# Recognition of a DUF3310 protein by a nanobody

The starting design was a 124-residue nanobody that found no settled way to sit on its target, a DUF3310 domain-containing protein. All structures and binding effects described here came from computation, not from experiment.

Target sequence, possibly a single domain of the protein: MTEKVSFKFSEDKILKELYDYISATYKGHYSTNQFQSTEFIIDCGHGEGFMLGNIIKYAQRYGKKNGLNRSDLLKVAHYAIMALHINQMQNENGEIDDANK

Starting nanobody: QVQLVESGGGMVQPGGSLRLSCAASGFTFSDSIMAWVRRAPGKGPEWVSTIDEDPSYIYYADSVKGRFTISRDNAKNTLYLQMNSLKPEDTALYYCARIYDDDNDPGITTTIYWGQGTQVTVSS

A model of the two together, with the target as the first chain:
């Protein structure tokens, strides 16, 4: 039985917003080559660096270009999720016997 | 129109050095993430190095760490790759790349703009 978490900082509502934001991008990108460029960067060994570079880019942009634009923060969060994905892939590929999984 | 023109390639002996340059035009260079990507004969592309705008972030492939140095001169709109201690396996066509993520497009979208490449050949 899982205890209900009382989120103090709207984490549940913001996570839902982020989920909806990310989900909506899949319909817009299904018929284009935009996923292909990102997959290419990951396949060439730059996935983690690319995601981290964009986190820095959009964090630095917030409050400067276009003001306090919420979409800059959503981009940061999306790239951070992708960085977590890359970290997971690297663990699965590079350390098959690590920690006797 | 985005233009990326690489230069500085050539033939060099193992252990030698070369400095690649990439002259950029048609975009705001100081706001762009830039990279070097290479393609060796019979192999797929390998991402060599990336540098962000400031720069505050620099990436190197493990195969070139400690031997290659990426840098940029935002006043001259020029990207550089200093290659030292060159090995035969560094032989490749080296491309300058601009990595663009559309600020107005939601999600993760990426366009890569390529130069035509400069050939580096490391052999005796």
């Amino acid at each position: 039985m899982t205890e209900k978490v009382s989120f103090k900082f709207s984490e549940d509502k913001i996570l839902k917003e982020l989920y909806d934001y990310i989900s909506a991008t899949y319909k817009g990108h299904y018929s284009t080559n935009q996923f292909q460029s990102t997959e290419f960067i990951i396949d060439c060994g730059h996935g983690e660096g690319f995601m981290l570079g964009n986190i820095i880019k959009y964090a630095q942009r917030y409050g400067k270009k276009n003001g306090l634009n919420r979409s800059d923060l959503l981009k940061v969060a999306h790239y951070a999720i992708m960085a977590l994905h890359i970290n997971q892939m690297q663990n699965e590929n590079g350390e098959i016997d690590d920690a006797n999984k | 129109q985005v233009q990326l023109v690489e230069s500085g390639g050539g033939m060099v002996q193992p252990g030698g050095s070369l400095r690649l340059s990439c002259a950029a035009s048609g975009f705001t260079f100081s706001d762009s993430i830039m990279a070097w990507v290479r393609r060796a004969p019979g192999k797929g592309p390998e991402w060599v190095s990336t540098i962000d705008e400031d720069p505050s972030y620099i990436y190197y492939a493990d195969s070139v760490k400690g031997r290659f140095t990426i840098s940029r001169d935002n006043a001259k709109n020029t990207l550089y790759l200093q290659m030292n201690s060159l090995k035969p396996e560094d032989t490749a066509l080296y491309y300058c790349a601009r990595i663009y993520d559309d600020d107005n497009d939601p999600g993760i979208t990426t366009t890569i703009y390529w130069g035509q490449g400069t050939q580096v050949t490391v052999s005796s």

Residues are numbered sequentially along each chain, not by an antibody scheme. Each mutant was made from, and compared with, the best design up to that point, called the template.

## 1. Ile108Tyr

The first edit put a tyrosine in the binder's CDR3 loop in place of Ile108, which had no assignable contacts. The mutant was predicted to bind worse, and the starting design remained the template. Neither had a reliable placement, so contacts could not explain the difference.

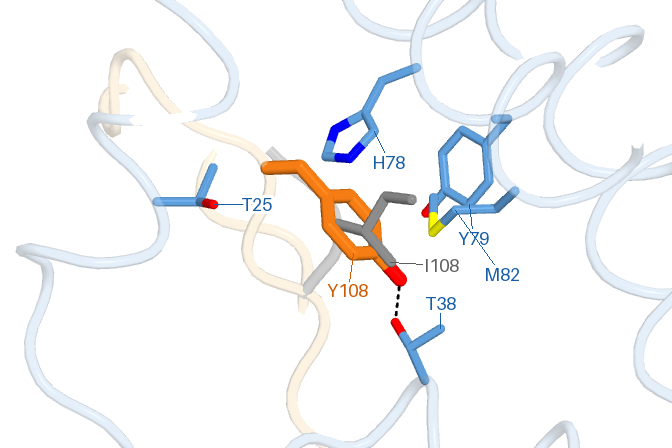
Ile108Tyr is shown with the old side chain in gray, the new one in orange, and target residues including His78, Tyr79 and Met82 in blue. Only one of the repeated predictions is pictured each time, with dashes for its possible hydrogen bonds; some don't hold up in repeat predictions, and the text doesn't count them.

## 2. Gly107Tyr

The neighboring Gly107, also without defined partners, became tyrosine. Computed binding went up, and this mutant became the template. The nanobody now took a definite position, with Tyr107 against target residues Tyr21, Ala24, Thr25 and Tyr30. The ring probably supplied a broad packing surface for this helical patch, and replacing glycine may also have stiffened the loop.

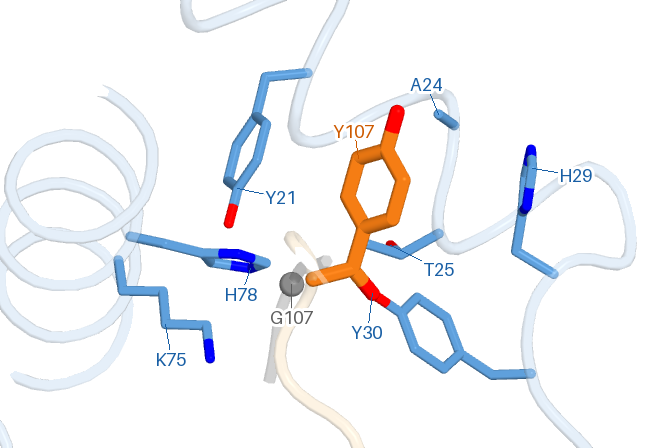
Gly107Tyr is shown with target residues including Tyr21, Ala24, Thr25 and Tyr30.

## 3. Asp101Lys

Asp101 in CDR3, which hydrogen-bonded to target Tyr58 and formed a salt bridge with target Lys75, was changed to lysine. The mutant was expected to be a far weaker binder and was set aside. It had no dependable pose, probably because the edit removed a hydrogen-bond acceptor and brought positive charge to an already basic surface.

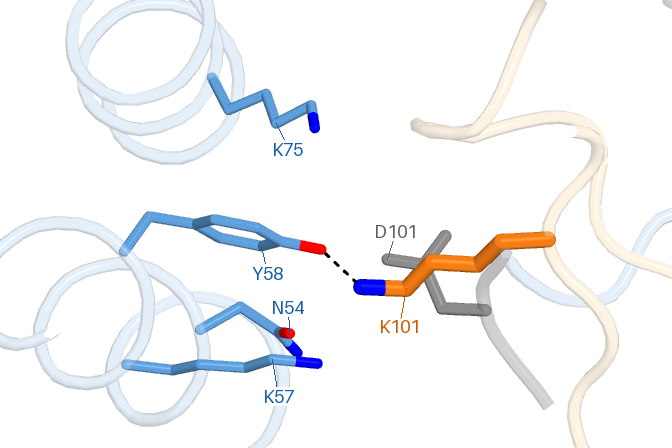
Asp101Lys appears beside target Asn54, Lys57, Tyr58 and Lys75.

## 4. Thr50Tyr and Tyr107Val

Thr50 in CDR2, which touched and hydrogen-bonded to target His46, became tyrosine, while Tyr107, on the patch around target Tyr21 and Tyr30, became valine. The pair was predicted to impair binding severely, and neither edit was kept. No clear binding mode remained. Crowding at binder position 50 or lost ring packing at 107 could each have been responsible.

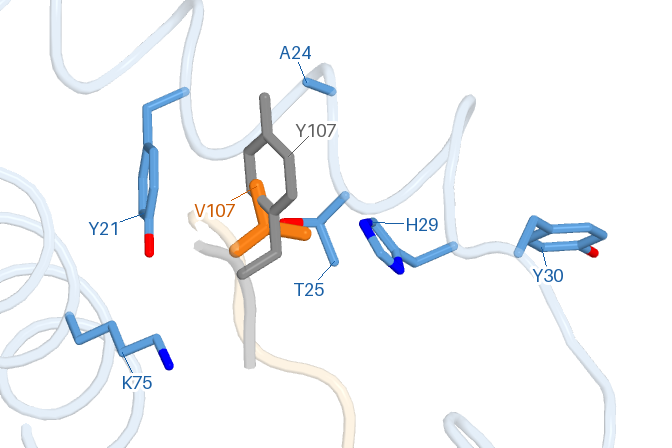
Tyr107Val is drawn with target residues including Tyr21, Ala24, Thr25 and Tyr30.

## 5. Ile108Met

Binder Ile108, now resting against target His78 and Tyr79, was replaced by methionine. Computed binding fell sharply, and the template stood. The mutant could not be placed with confidence. Since both side chains are hydrophobic and similar in size, the compact, branched shape of isoleucine may have been what suited this site.

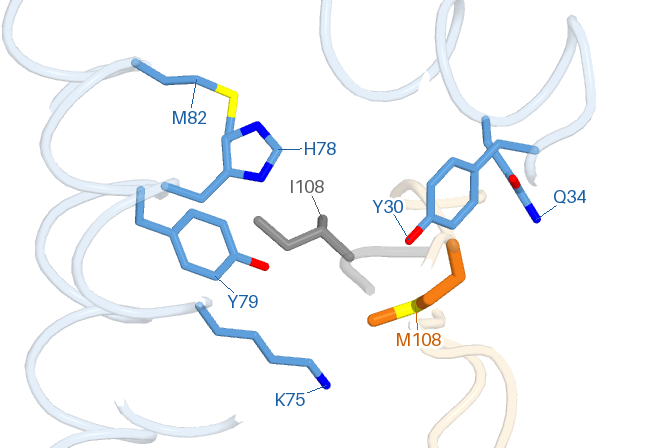
Ile108Met is overlaid on the template's pose, near target residues including Lys75, His78, Tyr79 and Met82.

## 6. Tyr107Ile and Ile108Leu

In CDR3, Tyr107 became isoleucine and Ile108 became leucine. The former had covered the patch around target Tyr21, and the latter had met target His78 and Tyr79. By the model, this mutant was much less likely to bind, and it was dropped. Its position on the target was again unresolved. Hydrophobic character alone seemed insufficient here, although the effects of the two edits could not be separated.

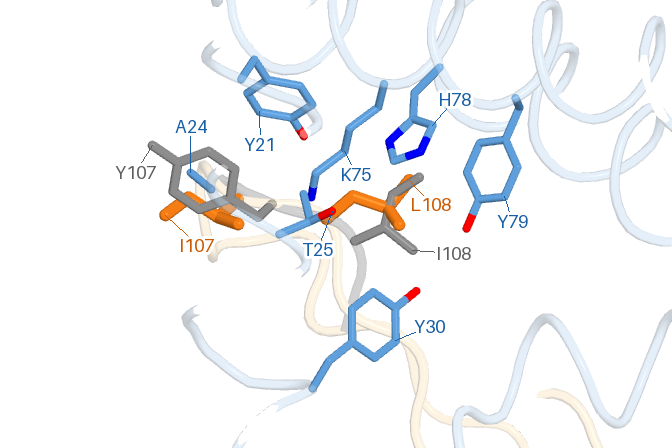
Tyr107Ile and Ile108Leu appear with target residues including Tyr21, Tyr30, His78 and Tyr79.

## 7. Thr111His

Thr111 in CDR3, which only grazed target Ser37, was exchanged for histidine. Predicted binding was essentially unchanged, and the template kept threonine. The histidine lay against target Asn33, apparently trading one minor contact for another.

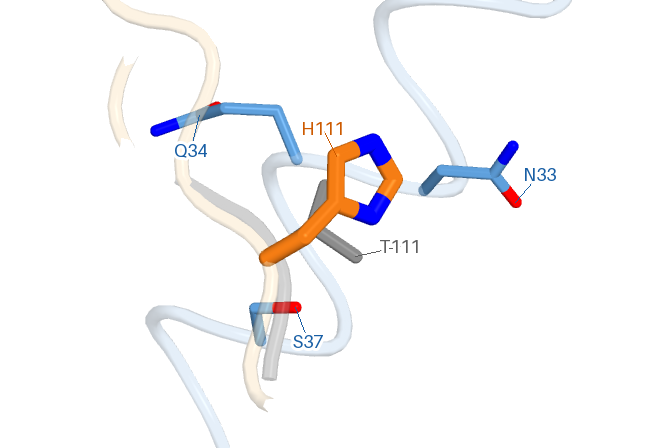
Thr111His is shown beside target Asn33, Gln34 and Ser37.

## 8. Ile112Ser

Serine replaced Ile112, a CDR3 residue packed against target Ser37 and Ile41. The mutant was predicted to bind worse and was not retained. Ser112 made a main-chain hydrogen bond with the backbone of target Phe35, but the old packing was gone. Elsewhere, binder Ile108 reached target Met82, while framework contacts with target Ile41 and Cys44 disappeared, as did the hydrogen bond from binder Thr50 to target His46. The isoleucine had probably helped seat this side of the nanobody.

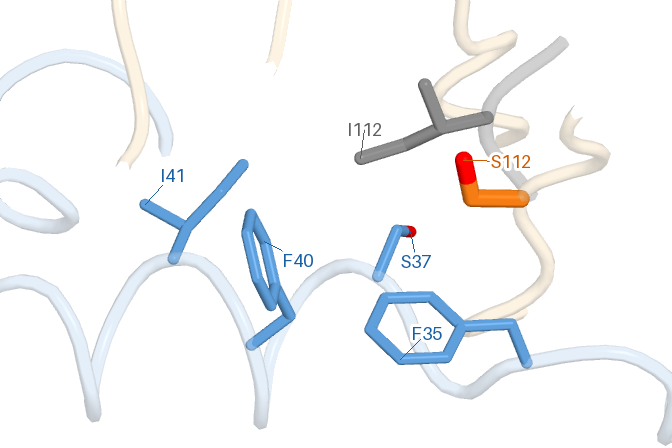
Ile112Ser is drawn among target Phe35, Ser37, Phe40 and Ile41.

## 9. Asp101Tyr

Binder Asp101, the partner of target Tyr58 and Lys75, was this time changed to tyrosine. Computed binding dropped steeply, so aspartate stayed. No well-defined complex emerged. That a neutral ring fared badly, as lysine had, suggested a need for a small acidic group, beyond simply avoiding positive charge.

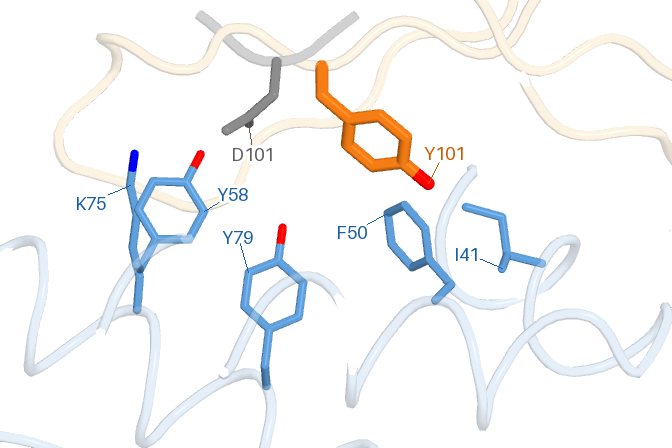
Asp101Tyr appears with target residues including Tyr58, Lys75 and Tyr79.

## 10. Tyr57Ile

Tyr57 in CDR2 lay on target Gly53 and hydrogen-bonded to the backbone of target Gly49. Its replacement by isoleucine was predicted to improve binding, and Ile57 joined Tyr107 in the template. The new residue had no persistent partner, and framework residues Pro45 and Trp47 lost their respective contacts with target Cys44 and Ile41. The contacts did not account for the gain.

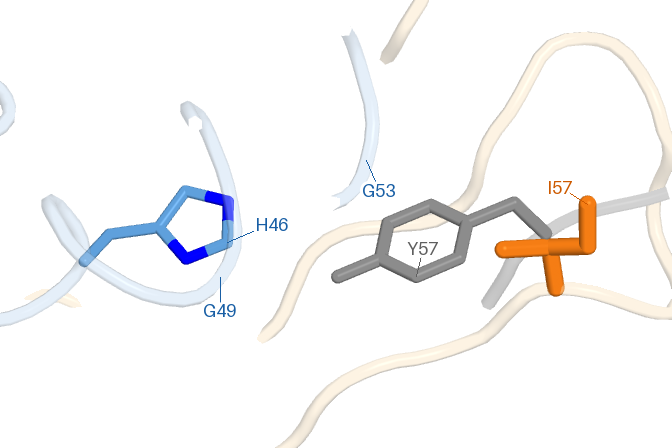
Tyr57Ile is shown with target His46, Gly49 and Gly53.

## 11. Asp102Glu

Asp102 in CDR3, in only marginal contact with target Lys75, was lengthened to glutamate. The mutant was far less likely to bind, by the model, and was discarded. It lacked a settled pose despite keeping its charge. So faint a contact offered little explanation, though the shorter side chain may have supported the loop's conformation.

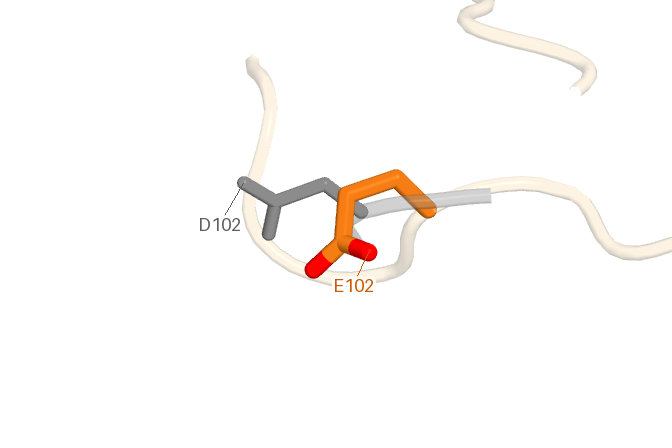
Asp102Glu is shown with no target residue near enough to be drawn.

## 12. Tyr59Val and Asp103Pro

Tyr59 in CDR2, which leaned on target His46, became valine, and Asp103 in CDR3 became proline. The aspartate had packed against target Tyr58 and Arg61, formed salt bridges with target Arg61 and Lys65, and made a backbone hydrogen bond to that arginine. The mutant was expected to be a weaker binder, leaving the template unchanged.

Val59 merely brushed target His46 and Gly49, and Pro103 kept the packing without the polar bonds. These losses may have outweighed new backbone hydrogen bonds from binder Asp101 to target Lys57 and Tyr58, but neither edit was tested alone.

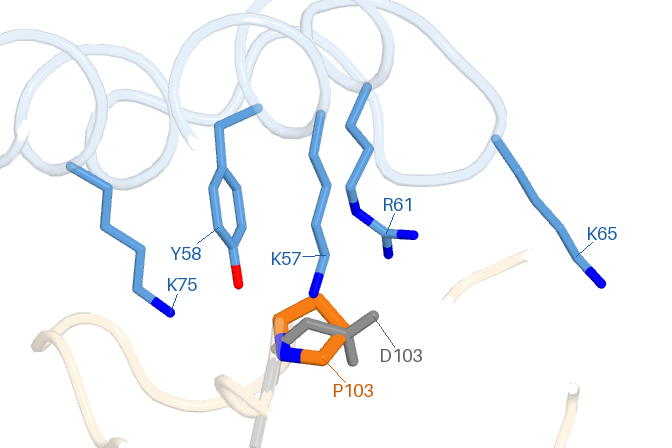
Asp103Pro is drawn with target residues including Tyr58, Arg61 and Lys65.

## 13. Ile112Leu

Binder Ile112, which in this template contacted target Ser37, Phe40 and Ile41 and made a backbone hydrogen bond to the serine, became leucine. The edit was predicted to impair binding and was not carried forward. Leu112 preserved the hydrogen bond but not the packing. Other contacts rearranged, and binder Thr50 again lost its hydrogen bond to target His46. Together with the serine mutant, this suggested a preference for the particular shape of isoleucine.

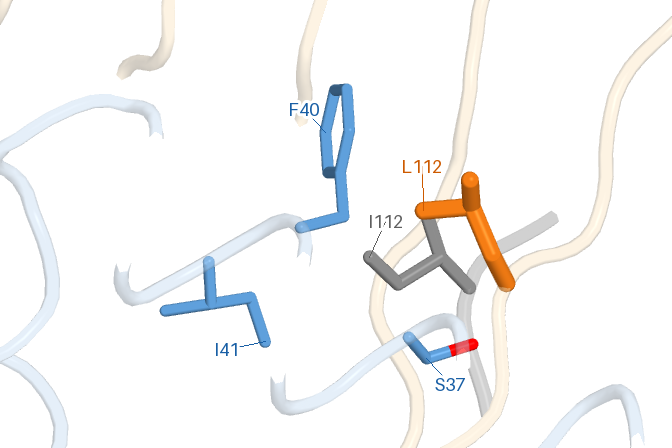
Ile112Leu appears beside target Ser37, Phe40 and Ile41.

## 14. Asp52Phe and Asp103Tyr

Asp52 in CDR2, which had no lasting target contact, became phenylalanine, and binder Asp103, salt-bridged to target Arg61 and Lys65, became tyrosine. The mutant was predicted to bind far better, and both edits entered the template.

Phe52 settled against target Phe50, Gly53, Asn54 and Lys57, while the binder's nearby Glu53, Asp54 and Ile57 engaged target Lys57, Gln60 and Ile56, respectively. Tyr103 lay on target Tyr58 and Arg61 and made a backbone hydrogen bond to target Lys75. Newly buried surface probably outweighed the losses, which included the salt bridges of Asp103 and that between binder Asp101 and target Lys75. This mutant could not apportion the gain between its edits.

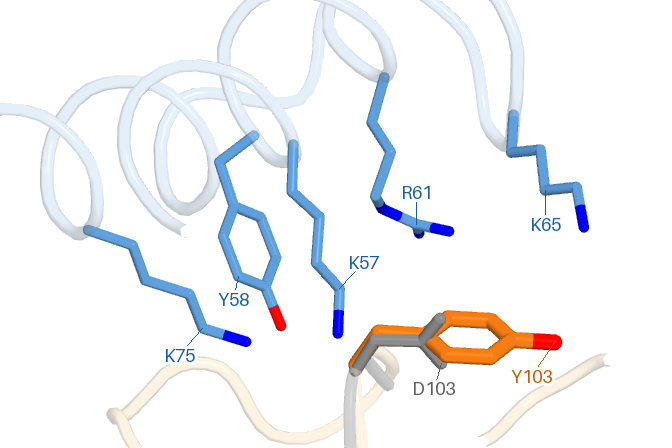
Asp103Tyr is shown among target Lys57, Tyr58, Arg61, Lys65 and Lys75.

## 15. Asp54His

Histidine replaced Asp54 in CDR2, which had hydrogen-bonded to target Gln60. Computed binding stayed about level, and the template was retained. His54 made only glancing contact with the glutamine, suggesting that the hydrogen bond had been worth little, as is common where water competes.

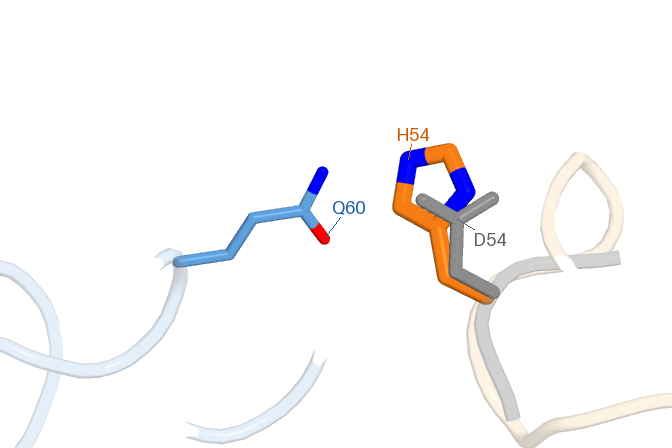
Asp54His is drawn next to target Gln60.

## 16. Phe52Ile

Binder Phe52, which spanned target Phe50, Gly53, Asn54 and Lys57, was changed to isoleucine. The mutant was expected to be a much weaker binder, so phenylalanine stayed. Ile52 reached only target Gly53. The salt bridge from binder Glu53 to target Lys57 was also lost, and new polar bonds from CDR3 to target Lys75 and Tyr79 did not compensate. A glycine leaves a shallow hollow on a helix, which a flat ring probably covered better than isoleucine or aspartate could.

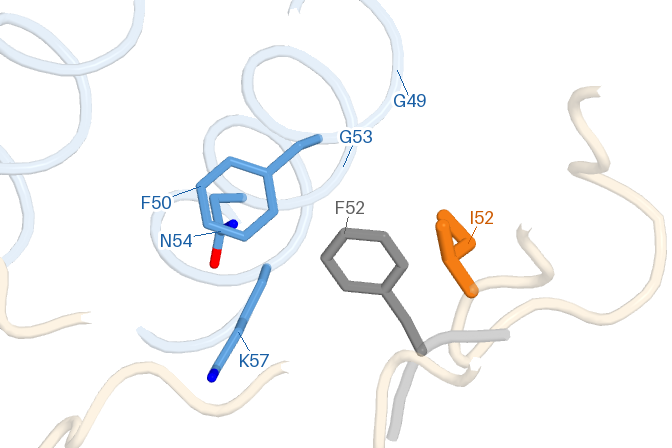
Phe52Ile appears with target Gly49, Phe50, Gly53, Asn54 and Lys57.

## 17. Tyr59Asn

Binder Tyr59, now lying over target Gly49 and Gly53 and hydrogen-bonded to the latter's backbone, became asparagine. The mutant was predicted to bind about equally well, and the template kept tyrosine. Asn59 rested on target His46 and Gly49, which may have offset the lost contacts. The ring appeared dispensable in this setting.

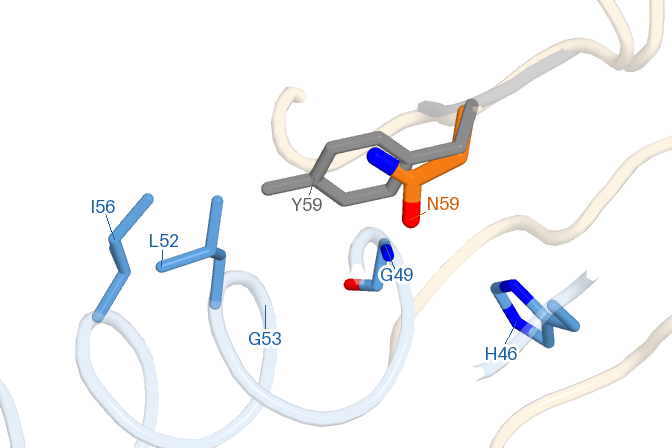
Tyr59Asn is shown with target residues including His46, Gly49 and Gly53.

## The final design and the target's preferences

The best design was mutant 14, which carried Asp52Phe, Tyr57Ile, Asp103Tyr and Gly107Tyr. It had a confidently modelled interface and was predicted to bind far better than the starting nanobody.

Final sequence: QVQLVESGGGMVQPGGSLRLSCAASGFTFSDSIMAWVRRAPGKGPEWVSTIFEDPSIIYYADSVKGRFTISRDNAKNTLYLQMNSLKPEDTALYYCARIYDDYNDPYITTTIYWGQGTQVTVSS

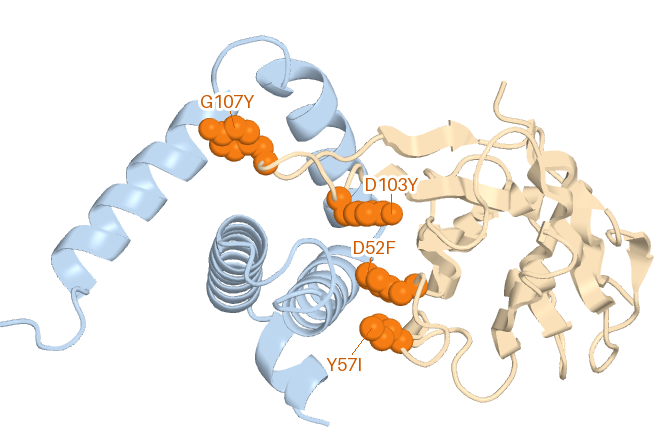
The whole final complex is shown with the target in pale blue, the binder in pale orange, and side chains that differ from the start as orange spheres.

On this largely helical site, the predictions favored aromatic rings at two binder positions: phenylalanine at 52, over target Gly53 and its neighbors, and tyrosine at 107, against target Tyr21, Ala24, Thr25 and Tyr30. They favored isoleucine at 108, against target His78 and Tyr79, and at 112, against target Ser37 and Ile41. At 101 they favored aspartate, which in the final complex hydrogen-bonded to target Tyr58 and paired with target Lys57.

Binder Ile57 and Asp102 were also preferred, for less evident reasons, while Tyr103 was supported only in combination with Phe52. Binder Thr50 and the framework residues Pro45, Trp47 and Trp114 covered the target from Phe40 to Gly45 and His46, but were not tested individually. Binder positions 54, 59 and 111 each tolerated a polar replacement.

The predictions argued against aliphatic substitutes for the rings at 52 and 107, and against a basic or bulky residue at 101. They also discouraged treating conservative edits in CDR3 as safe, since Ile108Met, Ile112Leu and Asp102Glu all preserved the chemical class of the side chain and all lowered computed binding.